A run of mutations in an antibody Fv against a DnaJ family chaperone protein

The target is a DnaJ family molecular chaperone protein from the Rhizobium/Agrobacterium group, possibly one domain of it: MDLQRRKLKVLEAKAFETLDLSPDATPEEIRSRYKQRLKMHHPDANHGERNSEDELRASIDAHKILKLNGFC
The first template is an antibody Fv, with VH and VL each numbered sequentially along the chain: VH: DVQLVESGGGLVQPGGSRKLSCAASGFTFSDHIMHWVRQAPEMGLEWVAYILPDIDYTYYGDTVKGRFTISRDNPKNTLFLQMTSLRSEDTAMYYCARDADFLSSPDYPLDYWGQGTSVTVSS VL: NIMLTQSPSSLAVSAGERVTMSCKSTQSLYSSKYKKNRLAWYQQKPGQSPKLLIYWASNRDSGVPDRFTGSGSGTDFTLTINSVQPEDLAVYYCHQLWEPQTFGGGTKLEIK

Predicted starting complex, target first:
């Protein structure tokens, strides 16, 4: 079993979960949900809430993983 | 090799305006969050702003919010800082800095910095 | 806002000596989601821009000599230089990456 291949599959699944999307989501659905999450977790809107800052970074990470792997 | 080269600094009167540029090369500029950080001789390092790579999404430090605008031109690999209503407290060396690749460093430190451009606000 | 206090503000040591410097934050820098502390260390040599040394409190950046060690968690962090070299003359800054980001006041290291 290829550990690197399983890790990449885990990261992709986590990325879809972070964005609350099915792996069947279209590129447009992924981009739209990403923009929605960025707006939701903007530091100006959240007054220093640390959970929201973690979700902001998670959303950025999730989008980059899906983009680099061809889902969007 | 990653390179960041700032320009556009100089002497400015209080209340004036200035636009700084940062030319990037040696990496895929459009994939990185980019930052401005400034350093006053007696006040140390102060984070100024960041901008996300593929969305018009910005965040500013409290001392510059409403006066400074960060922007980028991805096709030209250039980052900008438009400064207005300048004050003596804005006198500093201004650095452009790259947010690290999240796949190699998910904590997003500033892994490359330019050499800086100096802004002096004096009457 | 999270404030960082570095100590000492300056120190002078002979080459080959072990140096320890402190960075303390007013709030925990630990992210439970990432299981990492959002803290970095930078070296700024005279006349140069800052250079990344340590990220996630303890991970050396590529090309950083292994004499540099970051440690600590939560609110208390330490940068250690095991055997100081003449080229280590610099100001060392800690940096917290919660928002808004802030830097410590720096520790100036001189070599006698």
Both the structures and the effects on binding described here come from computation, and none has been tested by experiment.

The first variant carries four VH mutations: Y50S, D54Y and Y57W in CDR-H2, and F102L in CDR-H3. In the template, Tyr50 only grazes target Pro43 and Leu56, while Asp54 forms a salt bridge with target Lys67. Tyr57 lies against target Leu38, His42 and Leu56, and Phe102 against target Asp61, Lys64 and Ile65. Bearing these substitutions, the binder is predicted to bind the target far more weakly, so the template stands. The model settles on no reliable placement for the variant. Losing the negative partner of Lys67 probably contributes, but the four changes cannot be separated.

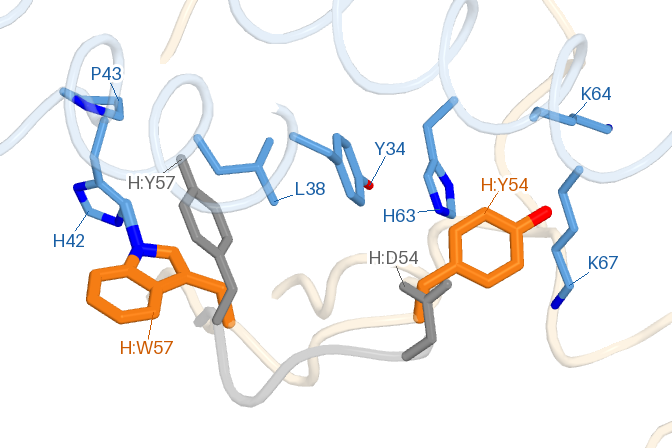
VH Y57W and D54Y near target Leu38, His42, Pro43 and Lys67, with old side chains in gray, new ones in orange and target residues in blue. Each close-up shows one of several predicted models, with close polar atoms joined by dashes; a bond that most other predictions lack is treated as absent in the text.

The next variant joins L52D in CDR-H2 with three VL mutations, S31H and Y34I in CDR-L1 and E99S in CDR-L3. Leu52 sits against target Leu38 and Ile60. Ser31 hydrogen-bonds to target Asp54, and Tyr34 to the backbone of target Ala58. VL Glu99 rests on target Pro43 and Glu53 and makes backbone hydrogen bonds to Arg50 and Glu53, although its own charge lies close to that of Glu53. With this set, the binder likely ranks below the template, which is kept. Again the predicted pose is unreliable. One likely factor is the charge that L52D puts against nonpolar target side chains.

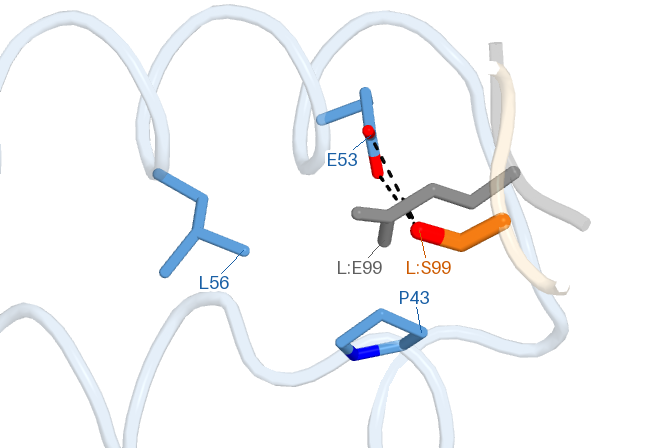
VL E99S, shown with target Pro43, Glu53 and Leu56.

Two CDR-H2 mutations follow, D54S and Y59K. Asp54 holds its salt bridge with target Lys67, and Tyr59 lies over target Pro43 and Asp44. Introduced into the template, the pair produces a large predicted loss in binding and is not carried forward. No dependable pose emerges. A lysine at 59 should suit the charge of Asp44, so the missing salt bridge to Lys67 is the likelier problem, though the pair does not prove it.

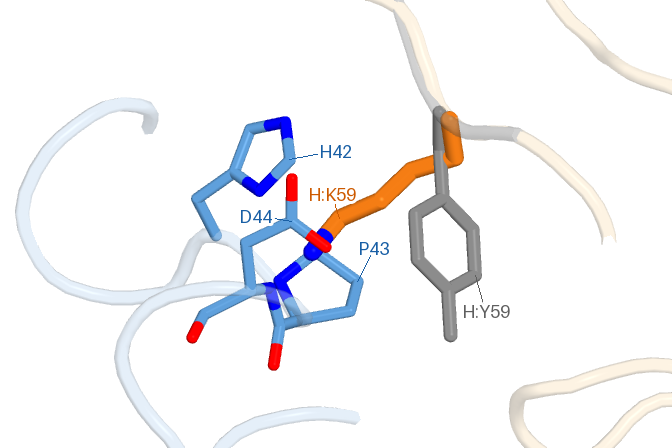
VH Y59K laid onto the template's pose, with target His42, Pro43 and Asp44.

Here D31N in CDR-H1, D54K in CDR-H2, and F102L and Y108R in CDR-H3 are examined together. Asp31 and Asp54 both form salt bridges with target Lys67, Phe102 covers target Asp61, Lys64 and Ile65, and Tyr108 rests on target Arg57. Predicted binding is greatly diminished, and the template remains. The model cannot place this variant with confidence either. Lysine near Lys67 and arginine near Arg57 would set like charges against each other, which probably hurts.

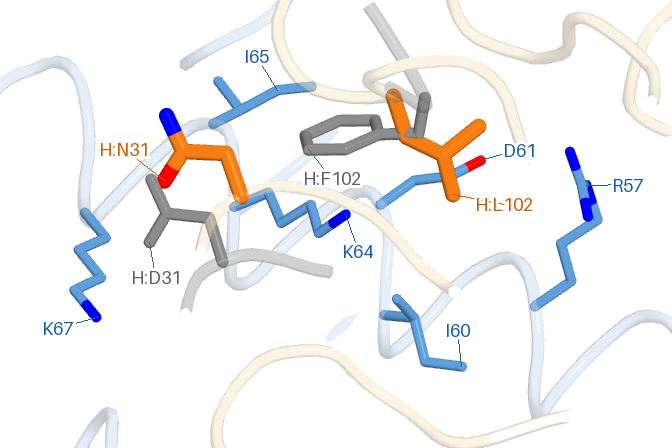
VH F102L and D31N, with target Arg57, Asp61, Lys64, Ile65 and Lys67.

The following variant makes two CDR-H2 residues acidic, Y50E and Y57D. Tyr50 has only slight contact with target Pro43 and Leu56, whereas Tyr57 lies against Leu38, His42 and Leu56. Bearing both substitutions, the binder is expected to bind the target much less strongly, and the template is unchanged. The interface is not modelled reliably. Acidic groups are probably a poor match for a patch that includes two leucines and a proline.

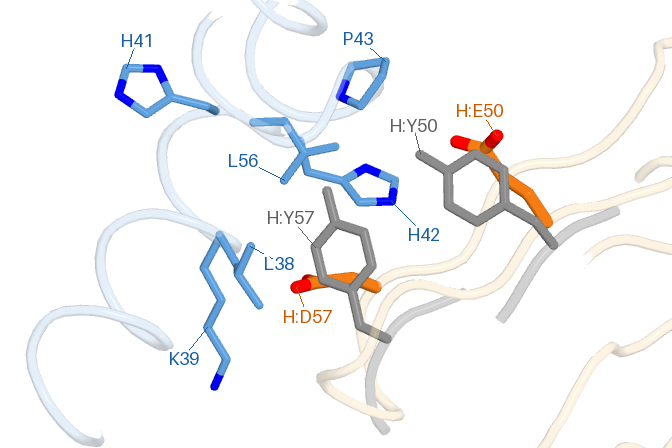
VH Y57D and Y50E, with target Leu38, His42, Pro43 and Leu56.

Another variant combines I33L in CDR-H1 and F102T in CDR-H3 with VL Y34F and R38Y in CDR-L1. Ile33 sits on target Ile60, and Phe102 on target Asp61, Lys64 and Ile65. Tyr34 hydrogen-bonds to the backbone of target Ala58, and Arg38 forms a salt bridge with target Asp54. With these four changes, the binder likely ranks far below the template, which is retained. The pose is uncertain. Y34F and R38Y remove a hydrogen-bonding hydroxyl and a positive charge, a plausible part of the loss.

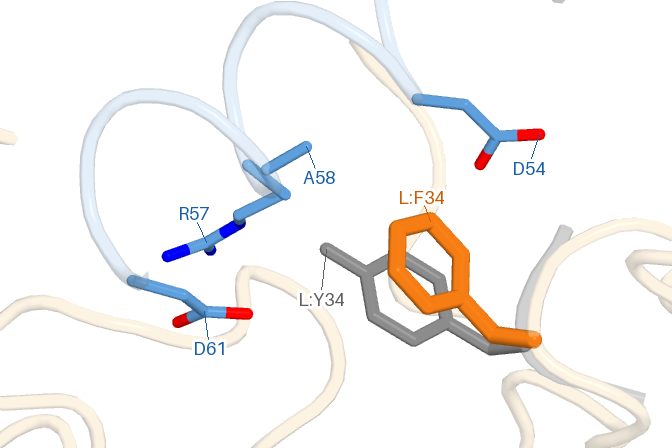
VL Y34F laid onto the template's pose, with target Asp54, Arg57, Ala58 and Asp61.

Y57F is then made alone in CDR-H2. Tyr57 touches target Leu38, His42 and Leu56, with no hydrogen bond from its hydroxyl in the model. Introduced into the template, it produces a large predicted gain in binding and becomes the new template. Phe57 keeps all three contacts and adds target Pro43. The likely reason is that the ring stays while a hydroxyl with no evident partner leaves a largely nonpolar site.

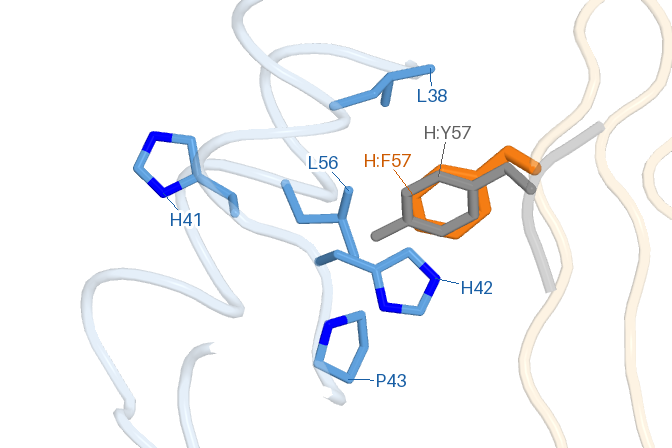
VH Y57F, with target Leu38, His42, Pro43 and Leu56.

On this new template, Y50R in CDR-H2 is paired with VL L97T in CDR-L3. Tyr50 still makes only light contact with target Pro43 and Leu56, and Leu97 makes no steady contact. Predicted binding is diminished by the pair, which is dropped. Arg50 merely brushes Leu56, and Thr97 touches nothing steadily. Meanwhile Phe57 loses target His42 and Leu56 and moves onto Lys39, while Tyr59 picks up His42 and Leu56. The disturbance around Phe57 may account for the loss.

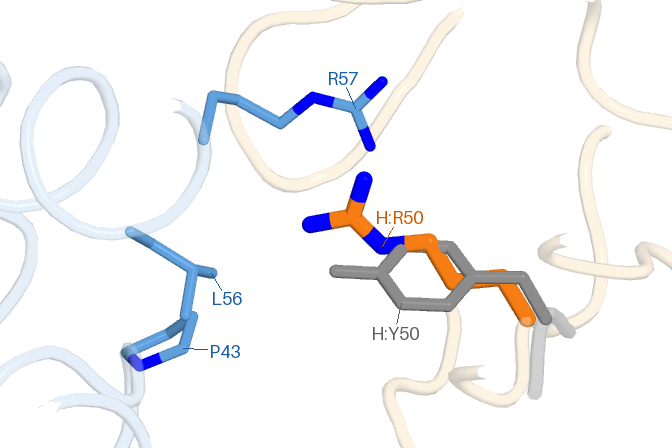
VH Y50R, with target Pro43, Leu56 and Arg57.

T58S and Y59E come next, side by side in CDR-H2. Thr58 makes a backbone hydrogen bond to target His42, and Tyr59 covers target Pro43 and Asp44. Bearing this pair, the binder is predicted to bind far less strongly, and the template stays. No trustworthy pose is obtained. Glutamate close to Asp44 would bring two negative charges together, a probable cause.

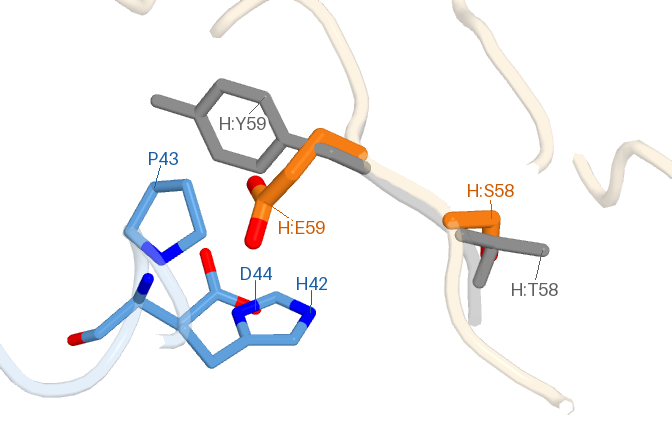
VH Y59E and T58S laid onto the template's pose, with target His42, Pro43 and Asp44.

Y59R in CDR-H2 is also tried, together with D99Q in CDR-H3. Tyr59 has the contacts just described, and in this template VH Asp99 has no steady contact with the target. With the two mutations, the binder likely ranks alongside the template, which is kept. Arg59 stays on target Pro43 and forms a salt bridge with Asp44, while Gln99 only skims Arg57. However, VH Lys65 gives up its own salt bridge with Asp44, and Thr58 its backbone hydrogen bond to His42. The new charge pair seems to be paid for by lost contacts.

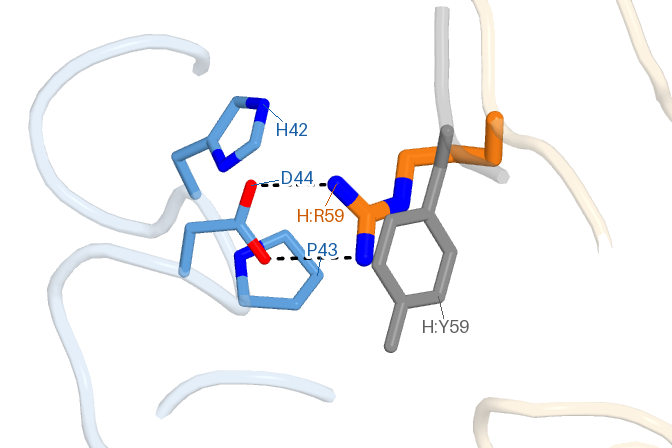
VH Y59R, with target His42, Pro43 and Asp44.

The next variant has P106G in CDR-H3 and VL L97E in CDR-L3. Pro106 makes a backbone hydrogen bond to target Arg57, and Leu97 has no steady contact. Introduced into the template, the pair produces a plain predicted gain and is carried forward. Gly106 now makes its backbone hydrogen bond to target Asp61, and Glu97 makes one to Arg57. The extra hydrogen bond may help, but the credit cannot be divided between the two mutations.

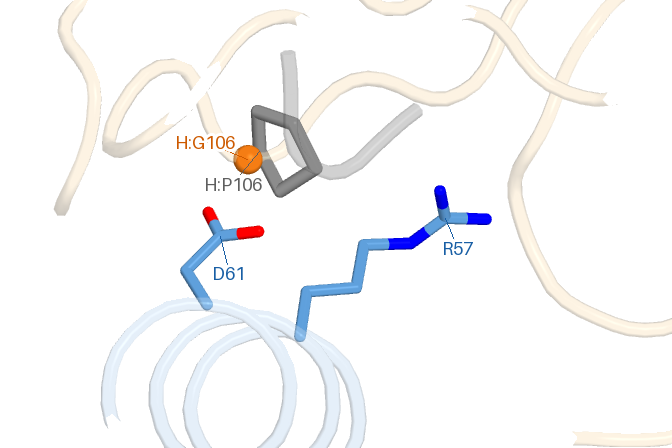
VH P106G, with target Arg57 and Asp61.

E99P in CDR-L3 of VL is examined alone. Glu99 now forms a salt bridge with target Arg57, besides lying against Pro43 and Glu53 and making a backbone hydrogen bond to Glu53. Predicted binding is diminished, so the template does not change. Pro99 keeps the contacts with Pro43 and Glu53 but neither polar link, and VH Asp54 also loses its salt bridge with Lys67. The lost charge pairs are a likely explanation.

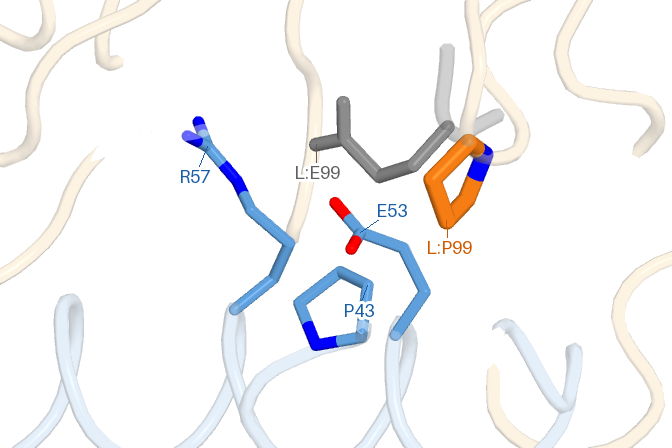
VL E99P, with target Pro43, Glu53 and Arg57.

Four VH mutations then come together: D54L and F57M in CDR-H2, S104R and S105G in CDR-H3. Asp54 pairs with target Lys67, and Phe57 lies on Leu38, His42, Pro43 and Leu56. Ser104 has marginal contact with Leu11, Asp61 and Ile65, and Ser105 with Asp61. Bearing all four, the binder is expected to bind much less strongly, and the template persists. The predicted pose is not dependable. Leucine cannot pair with Lys67 as aspartate does, which probably matters, though the other changes may also contribute.

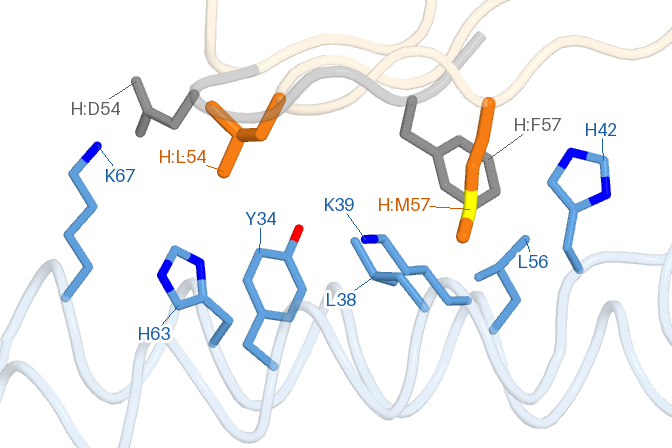
VH F57M and D54L, with target Leu38, His42, Leu56 and Lys67.

S104G in CDR-H3 is combined with VL S31L in CDR-L1. Ser104 makes its marginal contacts, and Ser31 hydrogen-bonds to target Asp54. With both changes, the binder likely ranks far below the template, which is kept. Gly104 gains a backbone hydrogen bond to Asp61, and Leu31 lies against Asp54, but VL Lys33 and Tyr34 both lose contact with that aspartate. A nonpolar leucine is probably a poor neighbor for the acid.

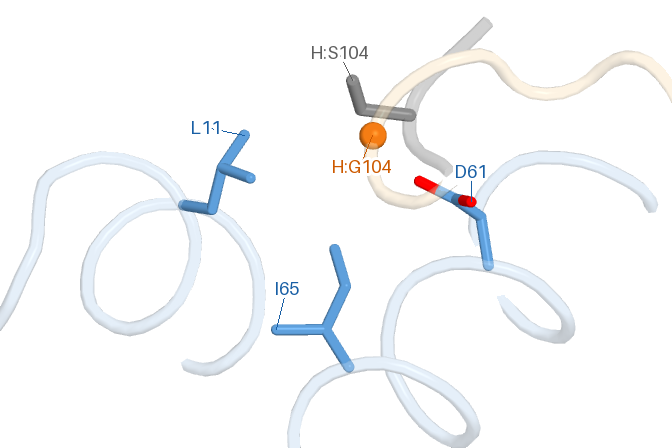
VH S104G, with target Leu11, Asp61 and Ile65.

D99E in CDR-H3 is a single mutation at a VH residue with no steady target contact. Introduced into the template, it produces no clear predicted change and is not adopted. Glu99 forms a salt bridge with target Arg57, presumably because its side chain is longer. The contacts do not explain why this brings no gain.

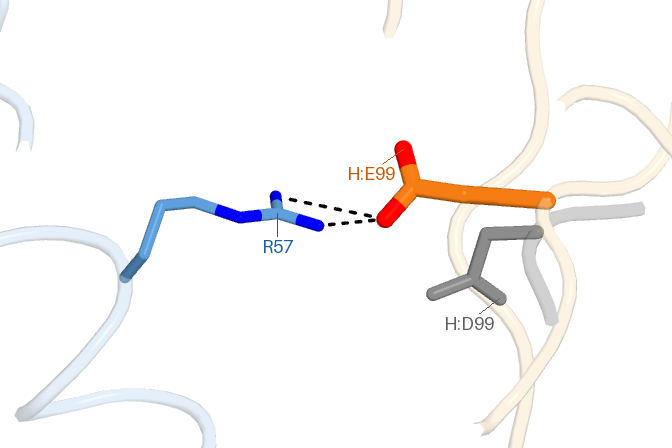
VH D99E, with target Arg57.

I55V, F57N and Y59S in CDR-H2 are joined by VL S32T in CDR-L1. Ile55 covers target Lys35 and Leu38, Phe57 and Tyr59 have their usual contacts, and Ser32 just meets Asp54. Predicted binding is greatly diminished, and the template holds. Val55 and Ser59 make no steady contact, Asn57 keeps only Leu38, and Thr32 adds a faint touch on Asn51. The smaller or more polar side chains probably cover the target poorly.

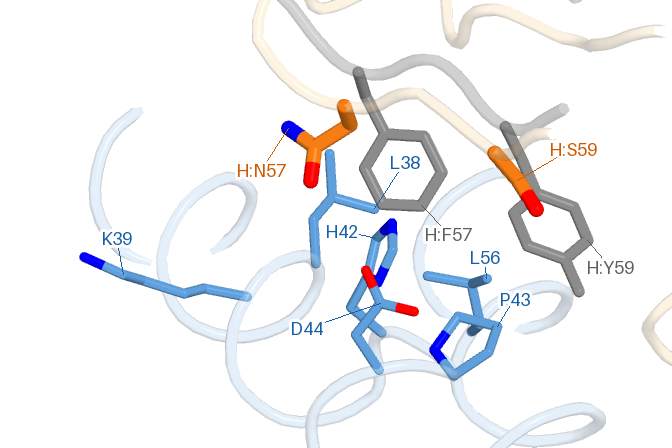
VH F57N and Y59S, with target Leu38, His42, Pro43, Asp44 and Leu56.

D107G in CDR-H3 is made alone, where Asp107 has slight contact with target Arg57. Bearing it, the binder is predicted to bind with essentially unchanged strength, and the template is retained. Gly107 makes a backbone hydrogen bond to Arg57, and Ser105 also hydrogen-bonds to it, but Gly106 and Tyr108 lose their hydrogen bonds to Asp61. The gains and losses appear to balance.

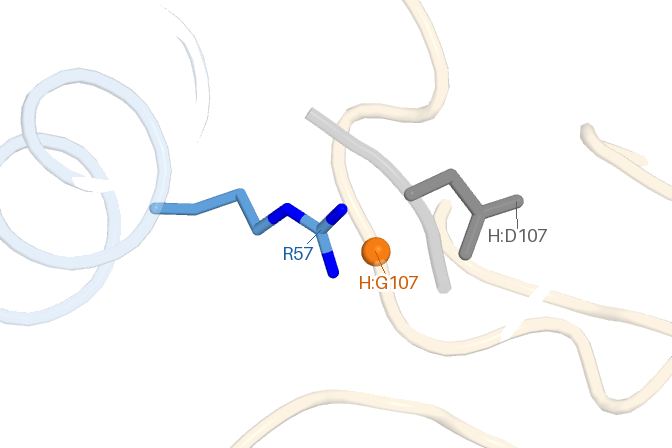
VH D107G, with target Arg57.

This variant combines VH I33L and D99E with VL E97L and E99P. Ile33 sits on target Ile60, and VH Asp99 has no steady contact. VL Glu97 makes a backbone hydrogen bond to Arg57, and VL Glu99 has its salt bridge with Arg57 and its contacts with Pro43 and Glu53. With the four together, the binder likely ranks above the template and replaces it. Leu33 stays on Ile60, VH Glu99 pairs with Arg57, Leu97 grazes Glu53, and Pro99 adds Gly48 to Pro43 and Glu53. VH Glu99 may make up for the charge lost from VL Glu99, but no single mutation earns the credit.

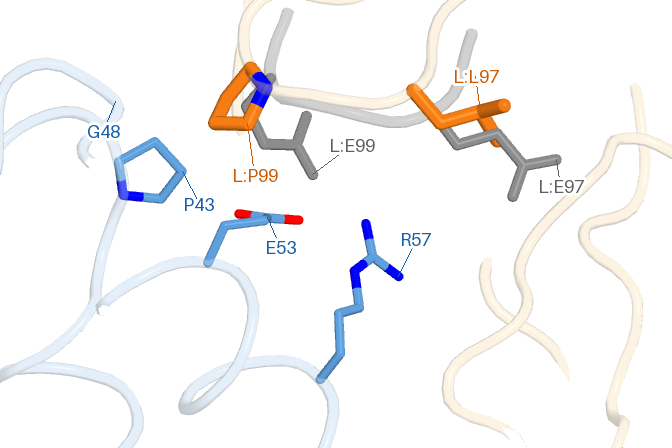
VL E99P and E97L, with target Pro43, Gly48, Glu53 and Arg57.

This is the overall best design, predicted to bind far more strongly than the starting Fv: VH: DVQLVESGGGLVQPGGSRKLSCAASGFTFSDHLMHWVRQAPEMGLEWVAYILPDIDFTYYGDTVKGRFTISRDNPKNTLFLQMTSLRSEDTAMYYCAREADFLSSGDYPLDYWGQGTSVTVSS VL: NIMLTQSPSSLAVSAGERVTMSCKSTQSLYSSKYKKNRLAWYQQKPGQSPKLLIYWASNRDSGVPDRFTGSGSGTDFTLTINSVQPEDLAVYYCHQLWPPQTFGGGTKLEIK

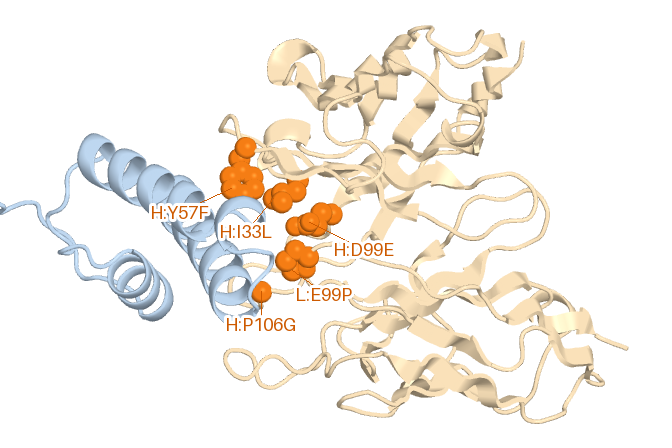
The whole final complex, with the target in pale blue, the binder in pale orange and the side chains that differ from the start as orange spheres.

What this target wants, as far as the predictions show, is a nonpolar center ringed by matched charges. The clearest lesson is at VH 57, where phenylalanine is favored over tyrosine against Leu38, His42 and Leu56. Tryptophan, aspartate, methionine and asparagine appear there only in much weaker combinations, so their own effects are unproven. Leu52 and Ile55 extend this nonpolar surface, and either isoleucine or leucine at VH 33 can meet Ile60.

Around it, the predictions favor keeping VH Asp54 opposite Lys67, since every variant that replaces it falls far behind, always with other mutations present. VH 59 should cover Pro43 and Asp44. Tyrosine does so, arginine seems tolerated, and glutamate or serine is best avoided, with the doubt that each was tested in company. On VL, Ser31, Lys33, Tyr34 and Arg38 offer hydrogen bonds or positive charge to the stretch around Asp54, Glu55 and Ala58, and variants that alter Ser31, Tyr34 or Arg38 all rank lower.

Arg57 accepts a negative partner, but where that partner sits depends on context. VL E99P is unfavorable alone, yet it belongs to a favorable set that also places glutamate at VH 99. In CDR-H3, glycine at 106 is part of the best design, while the variants that change Phe102 or Ser104 all do much worse, again in combination. The predictions therefore advise against like charges near Lys67 or Asp44, acidic groups in the nonpolar center, and small or polar replacements for its large side chains.